The target is DUF724 domain-containing protein 4-like, from Camelina sativa.

Target sequence: MTLILYTIKAILIVDVPPPGSGEDIVLPFTKTLDYWKEYELSEFYNRIPQRPHFRPLFYSLGIFREWVALSLTMTFIELTKIVDDIGEDTPRSKLDGYKEASEMLEEHGFDVKAPLSRIKELLSVVKNGLKNIIEEQKGVEKDV

Starting nanobody, numbered sequentially along its chain: EVQLVESGGGLVQAGGSLRLSCVASGIPLEFSLNAWYRQPPGNERDWVATINVRMTKYADSVKGRFTVSRDNAKNTLYLQMNSLEPEDTATYYCWDFIRKIWGQGTLVTVSS

Here is the predicted structure of the unmutated complex.
Amino acid sequence: MTLILYTIKAILIVDVPPPGSGEDIVLPFTKTLDYWKEYELSEFYNRIPQRPHFRPLFYSLGIFREWVALSLTMTFIELTKIVDDIGEDTPRSKLDGYKEASEMLEEHGFDVKAPLSRIKELLSVVKNGLKNIIEEQKGVEKDV
Amino acid sequence: EVQLVESGGGLVQAGGSLRLSCVASGIPLEFSLNAWYRQPPGNERDWVATINVRMTKYADSVKGRFTVSRDNAKNTLYLQMNSLEPEDTATYYCWDFIRKIWGQGTLVTVSS
Repeated sequence: MTLILYTIKAILIVDVPPPGSGEDIVLPFTKTLDYWKEYELSEFYNRIPQRPHFRPLFYSLGIFREWVALSLTMTFIELTKIVDDIGEDTPRSKLDGYKEASEMLEEHGFDVKAPLSRIKELLSVVKNGLKNIIEEQKGVEKDV
Repeated sequence: EVQLVESGGGLVQAGGSLRLSCVASGIPLEFSLNAWYRQPPGNERDWVATINVRMTKYADSVKGRFTVSRDNAKNTLYLQMNSLEPEDTATYYCWDFIRKIWGQGTLVTVSS
């Protein structure tokens, strides 16, 4: 069976006004994979309550939405683990990648304030370190 | 902007091997959600394999023969294809699920 694409326009059928209080987030997919239980029970996932909306996935092919959402959830957990252990010696190229991944997760409704703040802090330190190296290099050239 | 460029396709005899590459520019692949698809001549584009930060998944038709991997230092996605069969003849495409971009494709022809 060839896949059917639903990407021209947001599908808003699930965005009908909610009947009242309670459930304000309507997911673009139904959770059917056993993996959800494993990842949503993770210590790293529950460090701060997560209620991702996954709204960008309304523009994705429907049969892949759950897999992409689960993959983003795996990414959130892995990124959280990595950020616990990063420091000033982390290469800037790695920090830039972590920042981009955090921003992608934020677009899907993950709360990434803590890891993103840490990454931005380290990016500031790396920039200052590079600036100091450049100034030391200029000083050596002047003395020669 | 963001681009995906496939390479490594060519003519190979049945039972042979090829390694396809997909080089990304403008994005780091480390946390990307990527796939390989293929389009046999005269047919629709079919899913082959996916890779995320932790897992790989394969279509039943390629399990045990194909391996998807990623080299973050080279910002490159790979598809190692072993035990190739004439039915594997197709244009192979790299896909990014988040940015919704395709590469240009690379042709693989498996002769009997």

All structures here were computed, and every effect on binding is a prediction drawn from the modelled interface rather than a measurement.

L33A, in the binder's CDR1, gave a predicted gain. Leucine had rested against target W67, V68 and S71, whereas alanine only grazed S71, and the backbone of binder F31 acquired a hydrogen bond to target T75. The smaller side chain may have let the loop settle against the target helix. This variant became the running best.

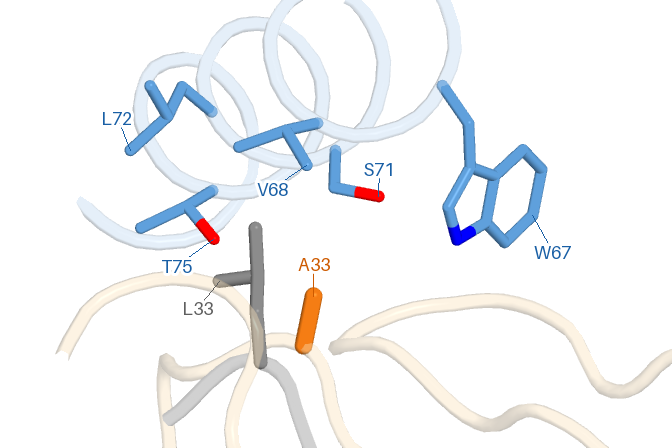
L33A beside target W67, V68 and S71, with the old side chain in gray, the new one in orange and target residues in blue. Dashes in these pictures mark polar contacts in a single prediction; the discussion ignores those that don't recur across predictions.

R54S+I98R brought a large predicted loss. In CDR2, R54 had hydrogen-bonded to target Y39 and lain against M74; in CDR3, I98 had met target L72 and M104. The variant could not be docked with confidence. Shortening one side chain and putting a charge on a nonpolar patch could both have hurt.

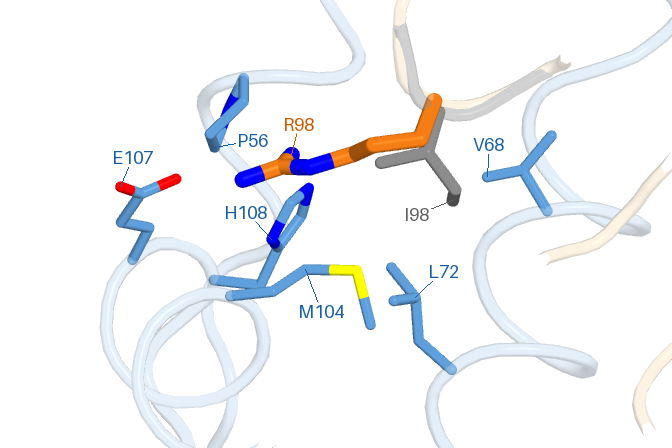
I98R near target L72 and M104, with the variant laid onto the earlier design's pose.

With V53P in CDR2, the predicted loss was large. Valine had touched target M74, T75 and E78, but proline kept only M74. Binder R54 also lost its packing against target Y39, and binder M55 against M74, suggesting that proline's constrained backbone disturbed the neighbouring loop.

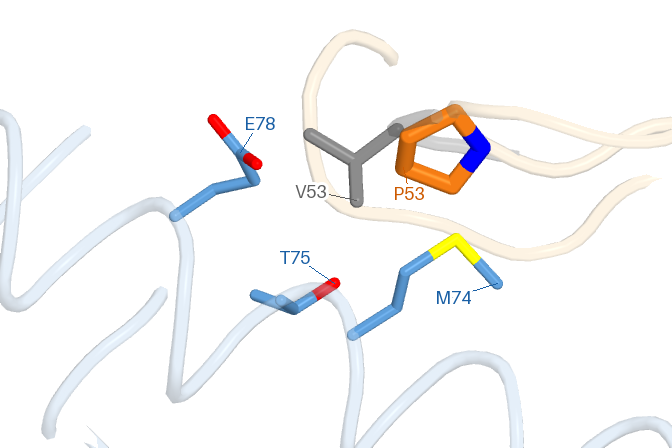
V53P beside target M74, T75 and E78.

F97E in CDR3 led to a large predicted loss. Phenylalanine had covered target F64 and V68, and glutamate left no reliable pose. A carboxylate is costly to strip of water, and these nonpolar partners probably offered nothing in return.

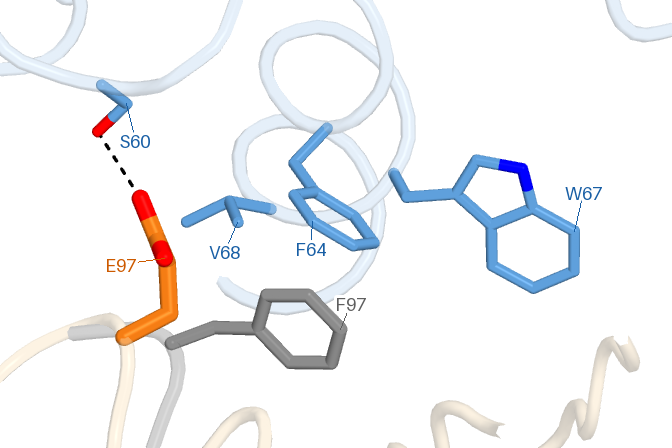
F97E near target F64, W67 and V68.

I98T also produced a large predicted loss. Isoleucine's contacts with target L72 and M104 gave way to an uncertain pose. Threonine keeps the branching but is shorter and polar, so this patch appears to need a substantial hydrophobic partner.

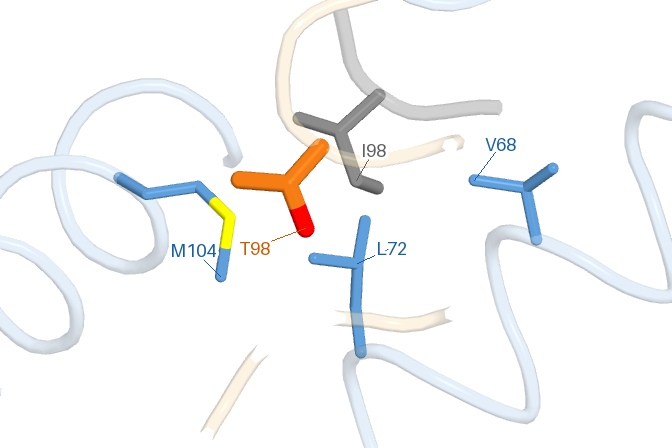
I98T near target V68, L72 and M104.

V53T resulted in a predicted loss. Threonine held target M74 but gave up T75 and E78, and binder R54 parted from target Y39. New packing by binder P28 and R99 did not compensate. Since threonine is nearly valine's shape, a fully nonpolar side chain seems to matter here.

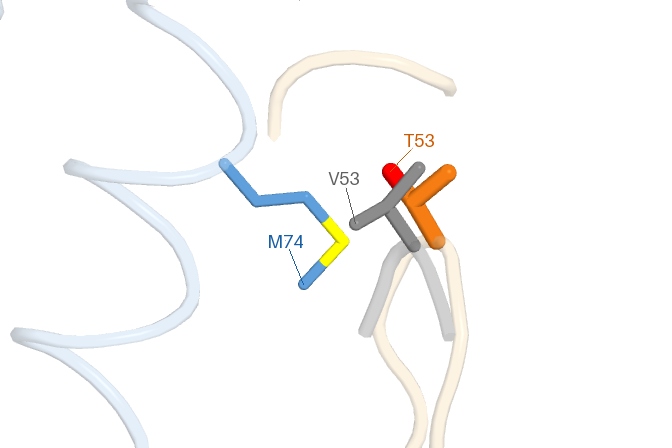
V53T beside target M74, with the old binder laid onto the new pose.

For M55V+F97I, the outcome was a large predicted loss. Binder M55 had reached target Y35, W67 and M74, while F97 lay on F64 and V68; afterwards, the binder's placement was unresolved. Both replacements were hydrophobic, so reach or shape may have been lacking, although the two effects could not be separated.

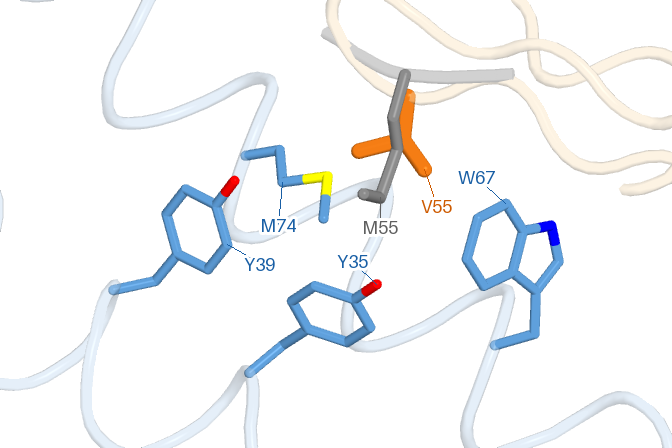
M55V near target Y35, W67 and M74, with the variant laid onto the earlier design's pose.

N52D in CDR2 caused a large predicted loss. Asparagine had sat against target W67 and hydrogen-bonded to S71, whereas aspartate yielded no trustworthy complex. The shapes are similar, but aspartate is charged and lacks a side-chain hydrogen-bond donor, and either difference could have been responsible.

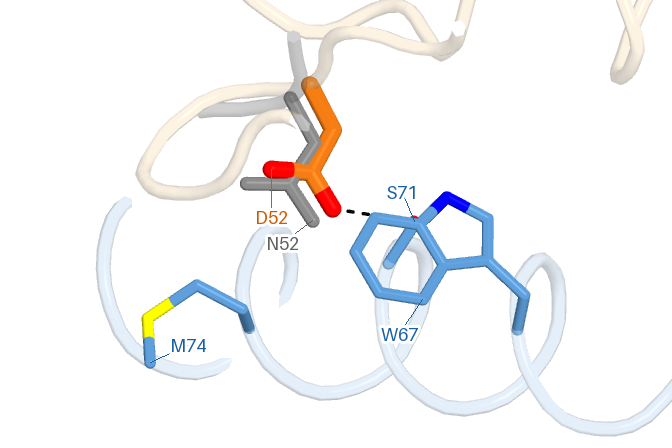
N52D near target W67, S71 and M74.

R54L came with a large predicted loss. Leucine retained arginine's packing against target Y39 and M74 and removed a positive charge near target K81, but could not hydrogen-bond to Y39. The bond from binder N52 to target S71 also vanished, along with contacts made by binder V53 and M55. A long side chain with a polar tip may help keep CDR2 seated.

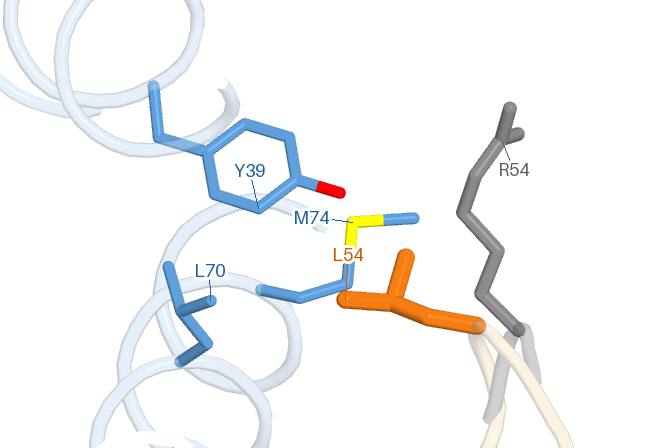
R54L near target Y39 and M74, with the old binder laid onto the new pose.

F31L+V53P amounted to a predicted loss. In CDR1, leucine kept phenylalanine's contacts with target T75, I82, Y98 and A101 and added E78 and L79, but the backbone bond to T75 disappeared. Proline again touched only M74. The loss was milder than with V53P alone, suggesting that leucine partly offset it.

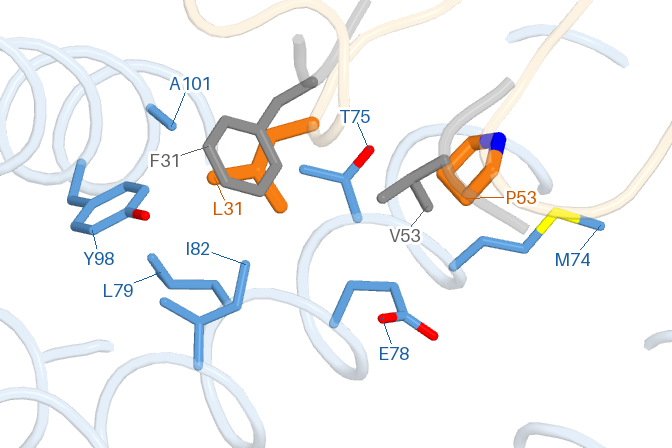
F31L+V53P near target M74, T75, E78, Y98 and A101.

A large predicted loss followed R99S in CDR3. Arginine had formed a salt bridge with target E100, while serine made no lasting contact. That charge pair was probably an important anchor, which a short, neutral side chain could not replace.

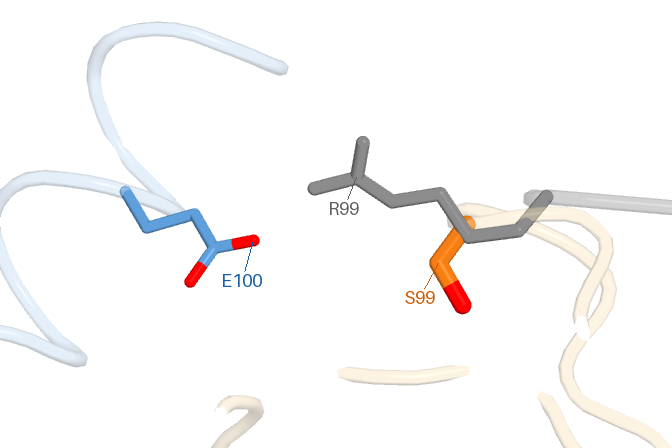
R99S beside target E100.

K100D, next along CDR3, likewise gave a large predicted loss. The binder's lysine had lain along target Y59 and S60, and with aspartate no convincing pose emerged. Lost reach and reversed charge are both plausible causes.

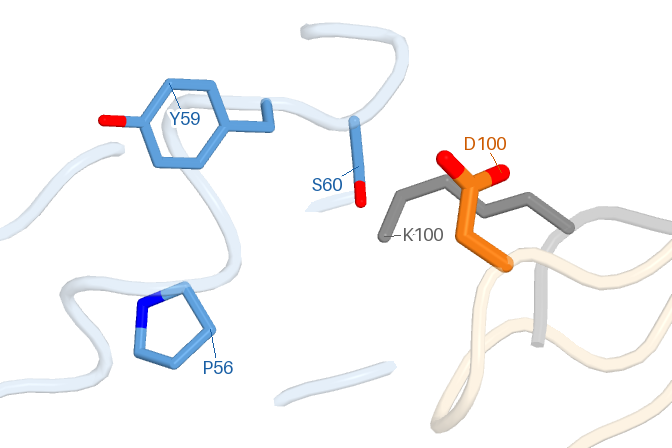
K100D near target P56, Y59 and S60.

E30R in CDR1 incurred a large predicted loss. Glutamate had only brushed target K94, and arginine formed a salt bridge with target E78 instead. Meanwhile, binder V53 lost E78 and binder R54 lost its packing against target Y39. The new bridge may have come at the expense of CDR2's fit.

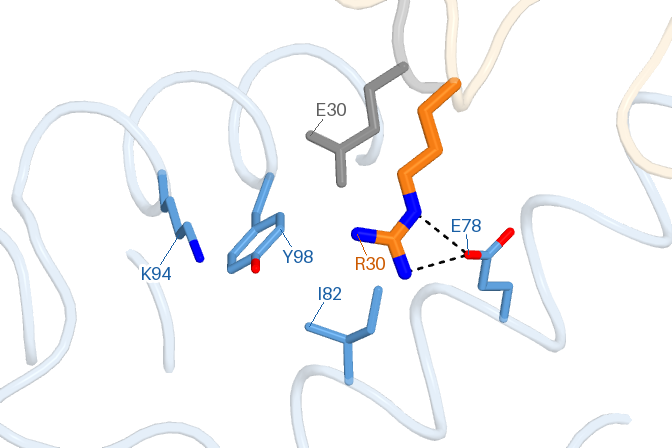
E30R near target E78 and K94.

P28L in CDR1 yielded a predicted gain. Proline had touched target E100, whereas leucine lay against G97 and Y98. Glycine leaves an opening on a helix surface, which leucine plausibly filled. Across the interface, binder K100 gained hydrogen bonds to target S60 and the backbone of P56. The edit joined L33A in the running best.

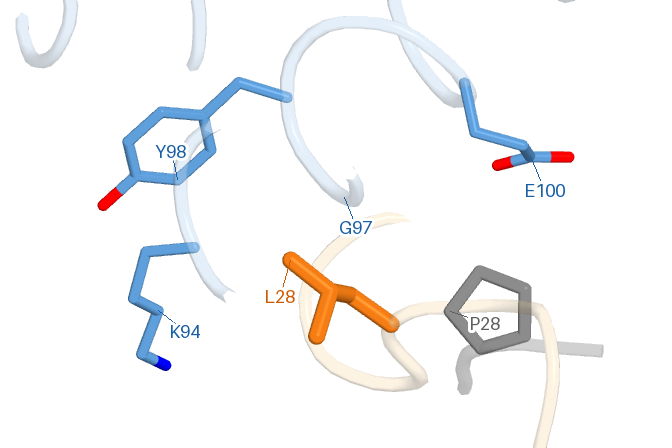
P28L near target G97, Y98 and E100.

F31L+R54K delivered a predicted gain. Leucine preserved the backbone bond to target T75 and the contacts with T75, Y98 and A101, exchanging L79 and I82 for E78. Binder R54 had by then been bridging to target E78, close to the like charge of K81; lysine gave up both and rested against M74. Better CDR1 fit or reduced repulsion may have contributed, but neither edit was tested alone. Both entered the running best.

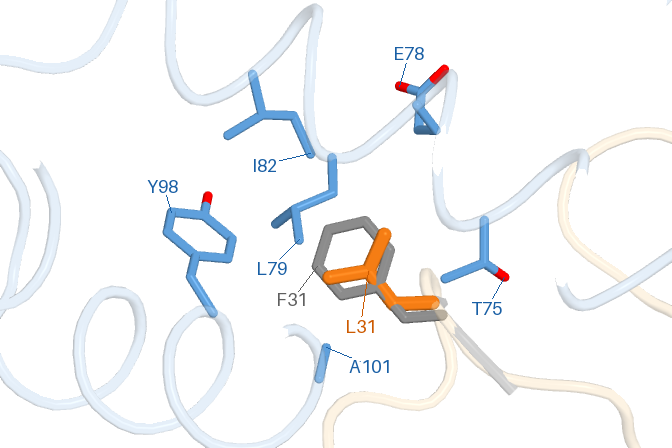
F31L among target T75, E78, L79, I82, Y98 and A101.

A33I+N52I registered a large predicted loss. Binder A33 had touched target W67, while N52 met W67, S71 and M74 and hydrogen-bonded to S71. With both isoleucines, the pose became unreliable. Crowding around W67 and removal of the polar bond were possible causes.

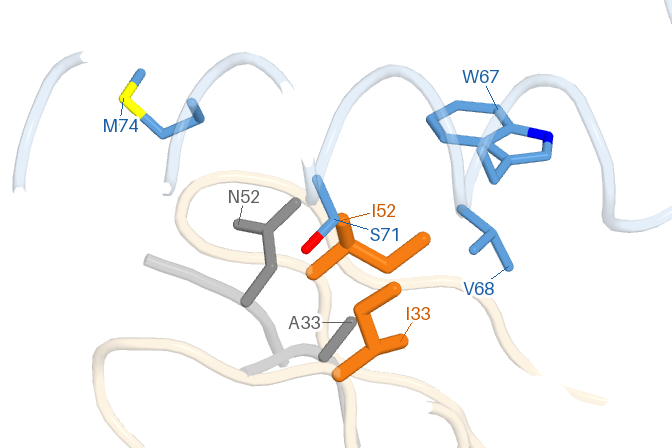
A33I+N52I near target W67, V68, S71 and M74.

N52S showed a predicted loss. Serine still touched target W67 and S71 but lacked asparagine's M74 contact and its bond to S71. The hydrogen bonds from binder L31 to target T75 and from binder K100 to target P56 also went. Polarity alone seemed insufficient without the amide's length and geometry.

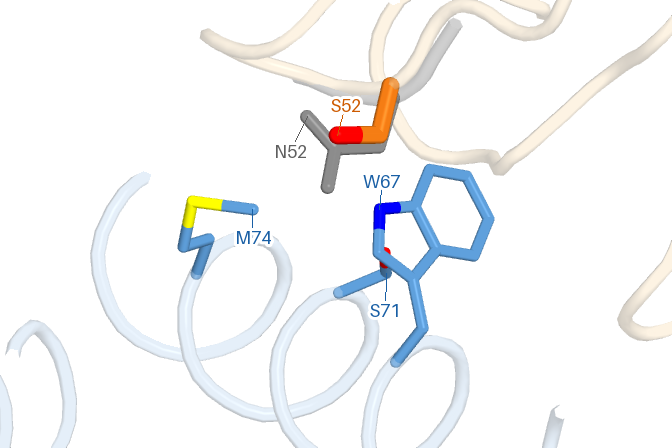
N52S beside target W67, S71 and M74.

M55Y left predicted binding essentially unchanged. Tyrosine kept methionine's contacts with target Y35 and M74 and added packing and a hydrogen bond with Y39. The contacts do not explain why this brought no benefit, and methionine was retained.

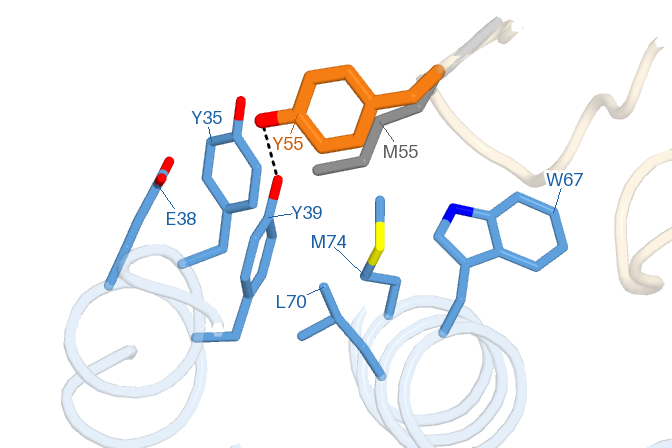
M55Y near target Y35, Y39 and M74.

The best design overall carried P28L+F31L+L33A+R54K. It had a confidently modelled interface and a large predicted gain over the starting nanobody.

Final sequence: EVQLVESGGGLVQAGGSLRLSCVASGILLELSANAWYRQPPGNERDWVATINVKMTKYADSVKGRFTVSRDNAKNTLYLQMNSLEPEDTATYYCWDFIRKIWGQGTLVTVSS

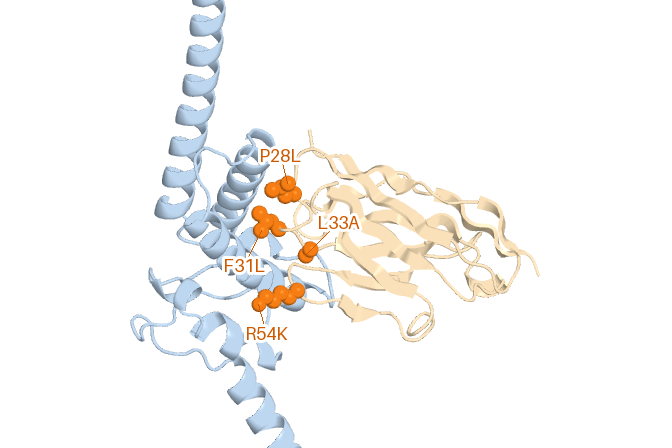
The whole final complex, with the target in pale blue, the binder in pale orange and the side chains that differ from the start as orange spheres.

The predictions favor a binder that covers this target's largely helical surface with well-fitted nonpolar side chains. In CDR1, that means leucine at 28 against target G97 and Y98, leucine or phenylalanine at 31 against T75, Y98 and A101, and a small residue at 33 beside W67. In CDR3, they favor F97 over target F64, W67 and V68, and I98 against L72 and M104. CDR2 is best served by valine at 53 along target M74, T75 and E78, and by methionine or tyrosine at 55 reaching Y35 and M74.

The favored polar anchors are binder N52 bonding to target S71, binder R99 pairing with target E100, and binder K100 reaching target S60 and the P56 backbone. Binder E30, paired with target K94 in the final model, and a long basic residue at binder position 54 complete the pattern. On the binder, the predictions argue against acids at 52, 97 and 100, serine at 52 or 99, threonine at 53 or 98, proline at 53, leucine at 54 and arginine at 30. They also favor judging an edit by the whole interface, since a new salt bridge or hydrogen bond did not by itself ensure a predicted gain.